Researcher: The binder covers a surface of helix, strand and loop on the chi subunit of DNA polymerase III from Pseudomonadota, where exposed aromatic rings lie among charged side chains.

The target sequence is: MGVPQVDFYILAGSVDAVRLKFACGIIEQAFLDGRRVLAWTDDAPQLDALDDLLWTFADRSFVPHEKLATDATSEAPVALVAGASPLPAGYDVLVNLGSRSAPADVAIERIVEIVDADDTRRRQGRERFREYRERGWTQQHHNIASET

The starting design, a 65-residue minibinder, is: MEKISKKEFKKIFWEEFKLLQGGKAFSNEDDVKKAIELIDLAFNGKEEAEISREELIEKIKELLS

The two are predicted to dock like this:
């Protein structure tokens, strides 16, 4: 496996719940494409919010997922972790919703970075972009306009 | 009369899938379609389904067998 492809999604707003809902759509699409998805959060409150949103974000969605404890395994196509180190293996896509950079030795094809206009998340996202660039990872960014 | 939310339905469906398929990989197209079809039938456009938990589990088992 070569270096990961990093896709930065840059949202216009600064409300974390909106960012998490956008993440649900990304997670759903990767899942429907047959990928195993790992979603990474900083803490238990954010993990619980994402868990609830994945069940509820759209009436006609069904994204099977489980919150993972340290050293746990899951049959679910989508797994949610908070602040865990090391990250569980066996996933195709990492959706990074937290503040930490993906590990340099991560064995994942695609990393999705979802950042927004919040000052802290924006600054931390720029740091992760620089860090991935220094690692020689392929990166793209996608600006997501507010609804007009 | 028992009522079940869509969130609770989806969680029950996933739990029953795990029990019935015994580690079989979830088929993202087929199994999602099955879940959504049962949601459409059970909820009929409402926010909650008027169905017992036991009856729902039996319908899921039939669908997945």
């Amino acid at each position: 496996m070569g270096v990961p492809q990093v896709d930065f999604y840059i949202l216009a707003g600064s409300v974390d719940a909106v960012r998490l809902k956008f993440a649900c759509g990304i997670i759903e699409q990767a899942f429907l494409d047959g990928r195993r998805v790992l979603a990474w959060t900083d803490d238990a409150p954010q993990l619980d919010a994402l868990d609830d949103l994945l069940w509820t974000f759209a009436d006609r969605s069904f994204v099977p997922h489980e919150k993972l404890a340290t050293d746990a395994t899951s049959e679910a196509p989508v797994a949610l972790v908070a602040g865990a180190s090391p990250l569980p293996a066996g996933y195709d896509v990492l959706v990074n919703l937290g503040s930490r950079s993906a590990p340099a030795d991560v064995a994942i094809e695609r990393i999705v970075e979802i950042v927004d206009a919040d000052d802290t998340r924006r600054r931390q996202g720029r740091e992760r972009f620089r860090e991935y660039r220094e690692r020689g990872w392929t990166q793209q960014h996608h600006n997501i306009a507010s609804e007009t | 009369m028992e009522k079940i939310s869509k969130k609770e339905f989806k969680k029950i469906f996933w739990e029953e899938f795990k029990l019935l398929q015994g580690g079989k990989a979830f088929s993202n197209e087929d199994d999602v379609k099955k879940a959504i079809e049962l949601i459409d039938l059970a909820f009929n456009g409402k926010e909650e389904a008027e169905i017992s938990r036991e009856e729902l589990i039996e319908k899921i088992k039939e669908l997945l067998s």

How do they meet?

Modeller: All structures here are predictions, and every effect on binding is calculated, not measured. The binder's first helix lies across the target's W55, F62 and E66, the following loop reaches F31, and the second helix meets F62 and R60.

Researcher: What do K10Y and K11F do in the first helix?

Modeller: Predicted affinity falls sharply. The binder's K10 hydrogen-bonds to the target backbone at W55, A58 and S61. Tyrosine still lies against W55 and F62 but loses those bonds, a likely cost, while F11 only grazes the W55 ring that K11 rested on.

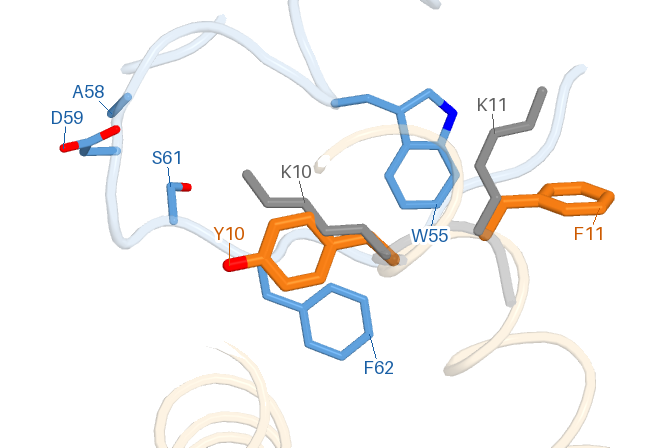
K10Y and K11F near target W55, A58, S61 and F62, with old side chains gray, new ones orange and target residues blue. In every panel, a dashed line is a polar contact in that particular model; the text counts only contacts that most of the models share.

Researcher: And K3Y, I36K and A42L?

Modeller: Predicted binding is essentially unchanged, so the parent, our best design so far, stays. Binder positions 3 and 42 make no lasting target contact. K36 touches the target's R60 as isoleucine did, and although it brings like charges together, the trial shows no net penalty.

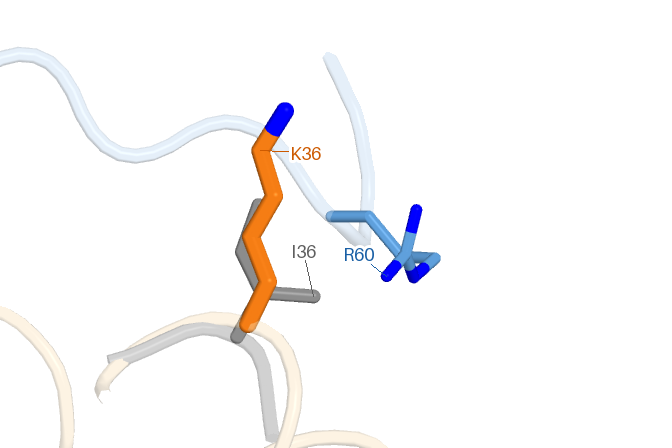
I36K beside target R60.

Researcher: What about N28A in the loop, with A35K in the second helix?

Modeller: That design is expected to be a much weaker binder. A28 loses asparagine's hydrogen bond to the target's F31 backbone but touches F31 and L32. K35 gains backbone bonds to the target's R60 and S61, yet the binder's I36 loses contact with R60. Lysine may be too large for alanine's place against F62.

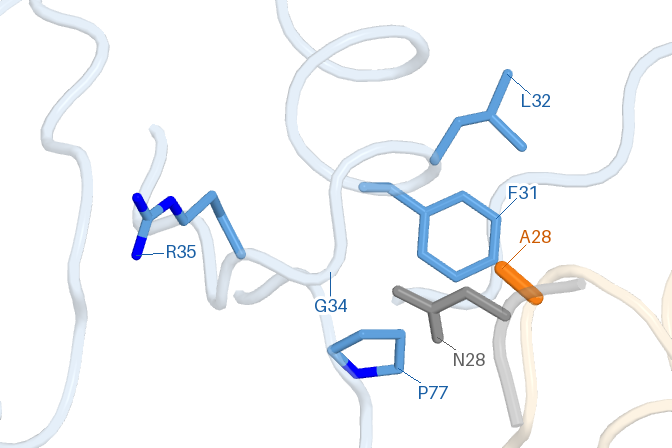
N28A near target F31 and L32.

Researcher: How do K10F, K11A and A35V fare?

Modeller: They are predicted to impair binding severely. No reliable bound arrangement emerges, so the new contacts are unknown. Phenylalanine cannot supply the hydrogen bonds of the binder's K10, but any of the changes could contribute.

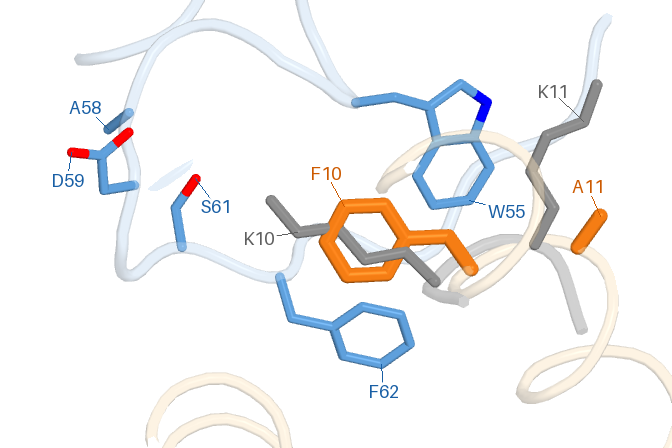
K10F and K11A near target W55, A58, S61 and F62.

Researcher: Suppose K10A comes with F26L.

Modeller: The pair is expected to hurt. A10 still touches the target's W55 and F62 without the backbone bonds, while L26 keeps F31 and P64 but loses F62. Both polar anchoring and aromatic contact are reduced, and their effects can't be separated.

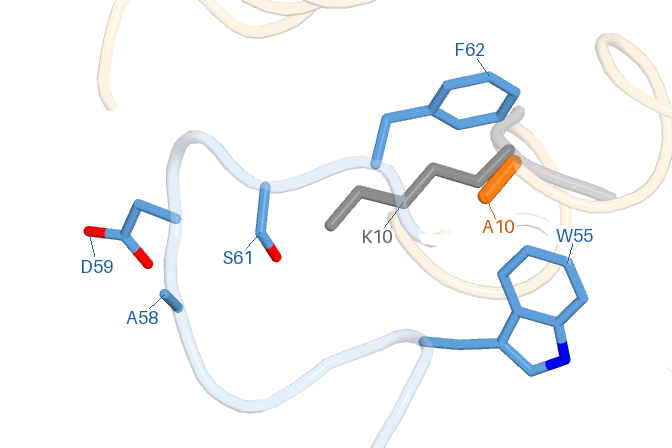
K10A near target W55, A58, S61 and F62.

Researcher: What happens with N28P and I36L?

Modeller: This design is predicted to bind more tightly and becomes the parent. P28 gives up the hydrogen bond to the target's F31 and lies against F31 and L32, while L36 keeps the contact with R60. Alanine made the same contacts at 28, so proline's stiffening of the loop may matter, though leucine could share the credit.

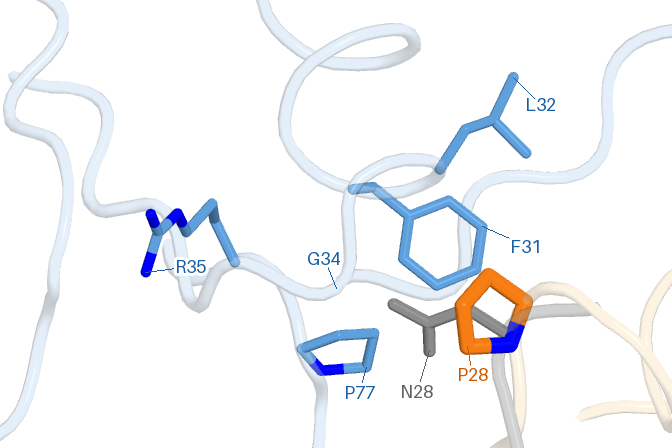
N28P near target F31 and L32.

Researcher: On that parent, what do K11F and G23Y do?

Modeller: Predicted affinity drops steeply, and the contacts don't explain why. F11 still meets the target's W55, and Y23 only brushes E75, as glycine did. The binder's loop may need glycine's backbone freedom, or position 11 may favor lysine.

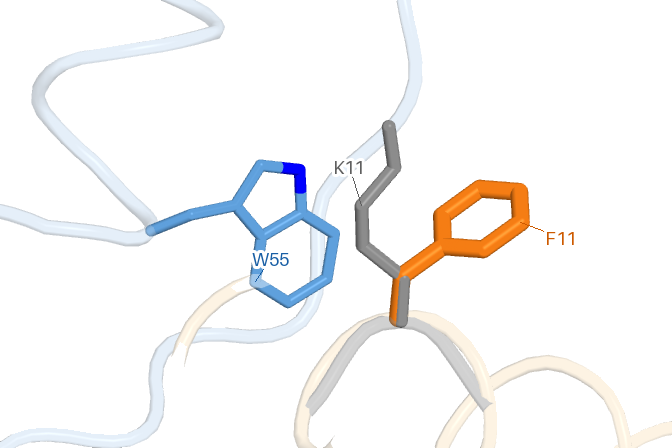
K11F beside target W55.

Researcher: And K7E, K18I and P28I?

Modeller: They are expected to hurt badly, and the binder's placement becomes uncertain. In the parent, K7 and K18 form salt bridges with the target's D52 and E66. Glutamate would face a like charge and isoleucine cannot pair with an acid, while the proline against F31 and L32 goes too.

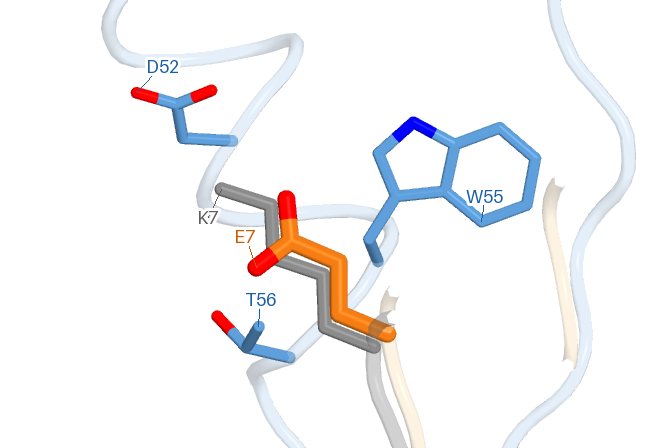
K7E near target D52, W55 and T56.

Researcher: What about K11R, F13K and W14F, all in the first helix?

Modeller: The result is expected to be a far weaker binder, with no dependable model of the complex. The parent's F13 rests on the target's F62, and its W14 spans W55, P64, E66, E75 and A76, hydrogen-bonding to E66. Lysine at 13 removes an aromatic partner, and phenylalanine at 14 is smaller and cannot donate that bond. Both are plausible costs.

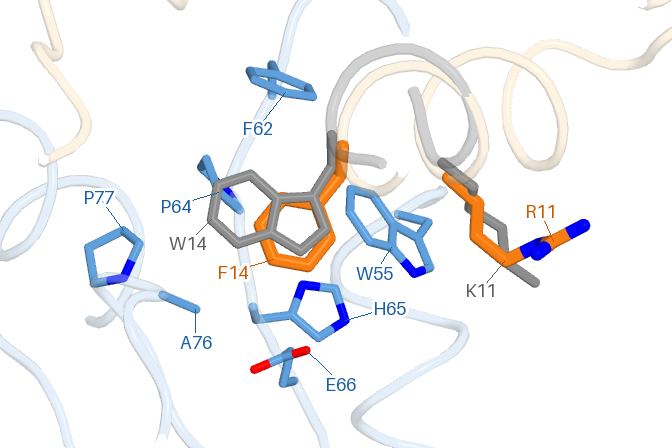
W14F and K11R near target W55, F62, P64 and E66.

Researcher: How does K7L with D40L compare?

Modeller: It is predicted to bind more weakly. L7 keeps contact with the target's W55 and T56 but loses the salt bridge to D52. L40 loses the bridge to R60 and finds no steady partner. This suggests that at least one of these charge pairs is useful.

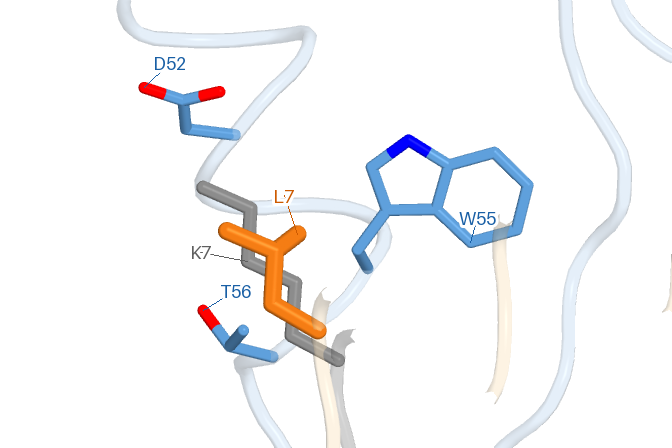
K7L near target D52, W55 and T56.

Researcher: And K7S with P28I?

Modeller: Here predicted affinity falls a long way. The short serine keeps the target's W55 but loses D52 and T56, and I28 trades L32 for P64. The binder's K10 also loses its bond to W55, and its F26 leaves F31, suggesting a wider shift in the fit.

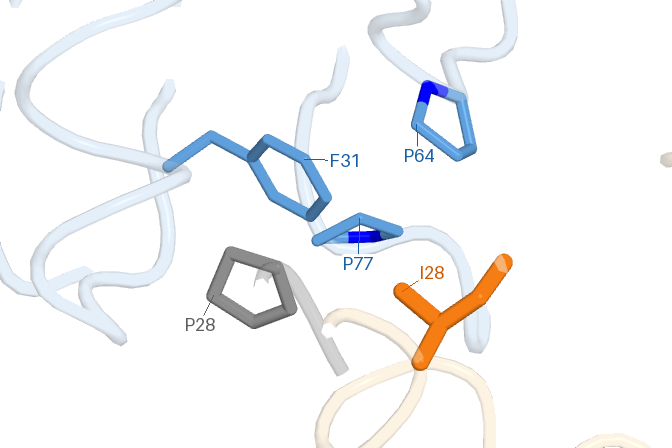
P28I near target F31, P64 and P77, with the old binder overlaid on the new pose.

Researcher: What comes of K11R and P28L?

Modeller: They are predicted to impair binding greatly. R11 retains the charge and the contact with the target's W55, while L28 holds F31 but loses L32. So small a contact difference hardly explains it, though losing proline's rigidity might.

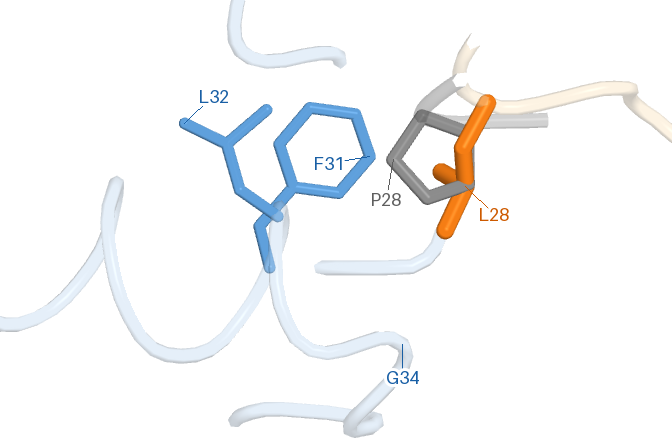
P28L near target F31, L32 and G34.

Researcher: What about F13L, A35L and L36V, all staying hydrophobic?

Modeller: The design is predicted to bind much more weakly. L13 and L35 still touch the target's F62, and V36 touches R60, but the binder's W14 gains F62 and loses some contact with E66. Shape around F62 may matter, beyond hydrophobicity alone.

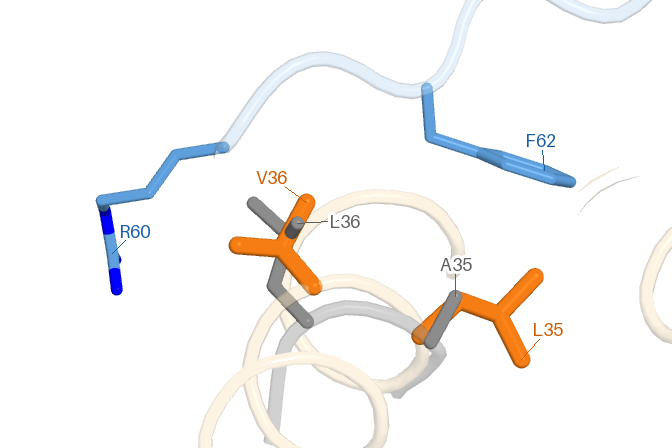
L36V and A35L near target R60 and F62.

Researcher: And G22P in the loop, with E37N and I39L in the second helix?

Modeller: Predicted affinity rises, and this becomes the parent. P22 just grazes the target's E75, and N37 and L39 make no steady target contact. Meanwhile the binder's K6 settles against the target's D59, and K10 adds a hydrogen bond to that residue's backbone. The benefit may be indirect, through the binder's shape, but such contacts also appeared in trials without a gain.

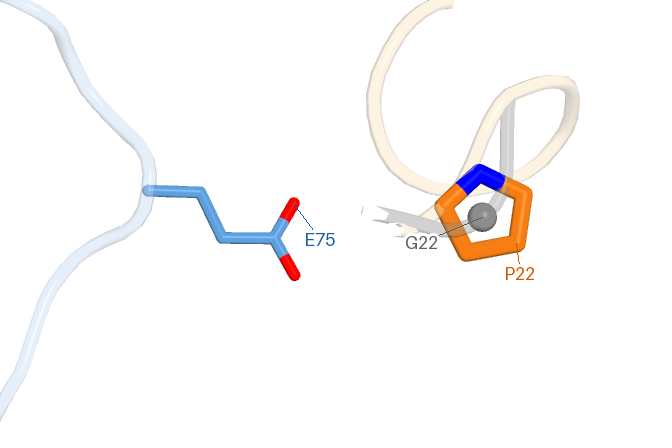
G22P near target E75.

Researcher: From there, what do F13R, P28G and V32G do?

Modeller: They are expected to hurt considerably. R13 still reaches the target's F62, but G28 scarcely meets F31 and L32, and G32 loses valine's contact with F31. The glycines strip away hydrophobic cover and probably loosen the loop and second helix.

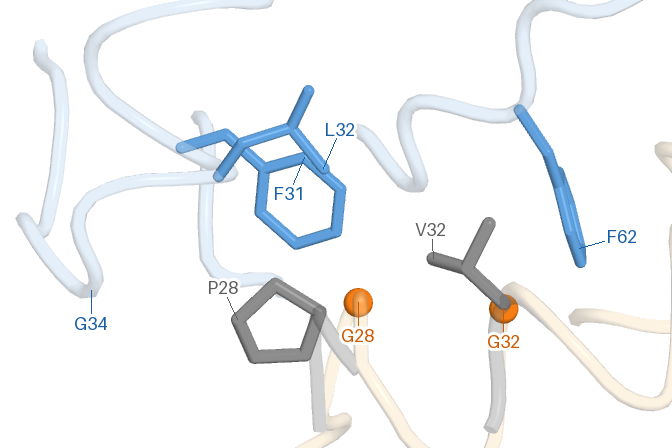
P28G and V32G near target F31, L32 and F62.

Researcher: How about M1P and K61R?

Modeller: Predicted affinity holds about level, and the parent stays. These binder positions, at the chain's start and in the third helix, have no lasting target contact before or after.

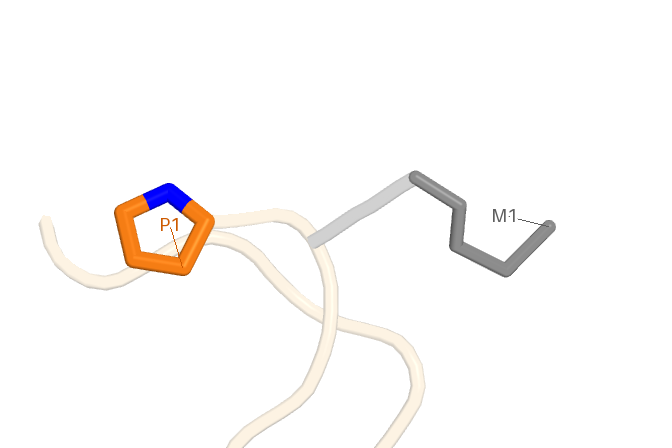
M1P, with the old binder overlaid on the new pose and no target residue close enough to draw.

Researcher: And A42L with E47K?

Modeller: The pair is expected to make no real difference, so it isn't kept. The binder's position 42 remains out of contact. E47 sits near the target's like-charged D59, and lysine removes that repulsion without forming a steady salt bridge.

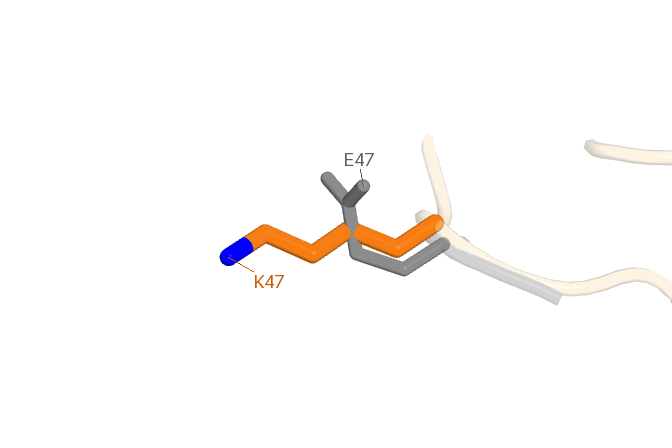
E47K, with no target residue close enough to draw.

Researcher: Which design is best overall?

Modeller: The one carrying N28P and I36L together with G22P, E37N and I39L. It is predicted to bind far more tightly than the start, with a confidently modelled interface.

Its sequence is: MEKISKKEFKKIFWEEFKLLQPGKAFSPEDDVKKALNLLDLAFNGKEEAEISREELIEKIKELLS

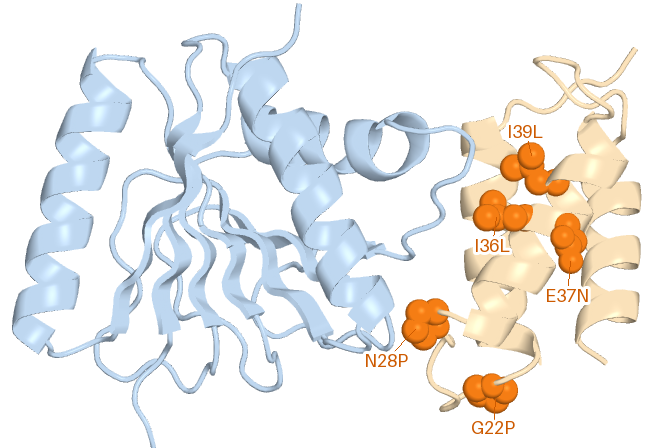
The final complex, with the target pale blue, the binder pale orange and side chains that differ from the start as orange spheres.

Researcher: So what does this target want from a binder?

Modeller: The predictions favor lysine at binder position 10, whose chain lies against the target's W55 and F62 while its amine bonds to the backbone nearby. They favor keeping K11 against W55, aromatic F13 and F26 with a small A35 around F62, and the broad W14 ring by P64 and E66. Over the target's F31 and L32, the preferred combination is P28 with V32, with L36 further along against R60 and P22 in the loop.

The best design also pairs the binder's K6, K7, K18 and D40 with the target's D59, D52, E66 and R60. Since changes always came in groups, each individual preference is an inference. The predictions argue against replacing K10 or K11, removing those salt bridges, enlarging A35, or giving up the aromatic rings and the proline at 28.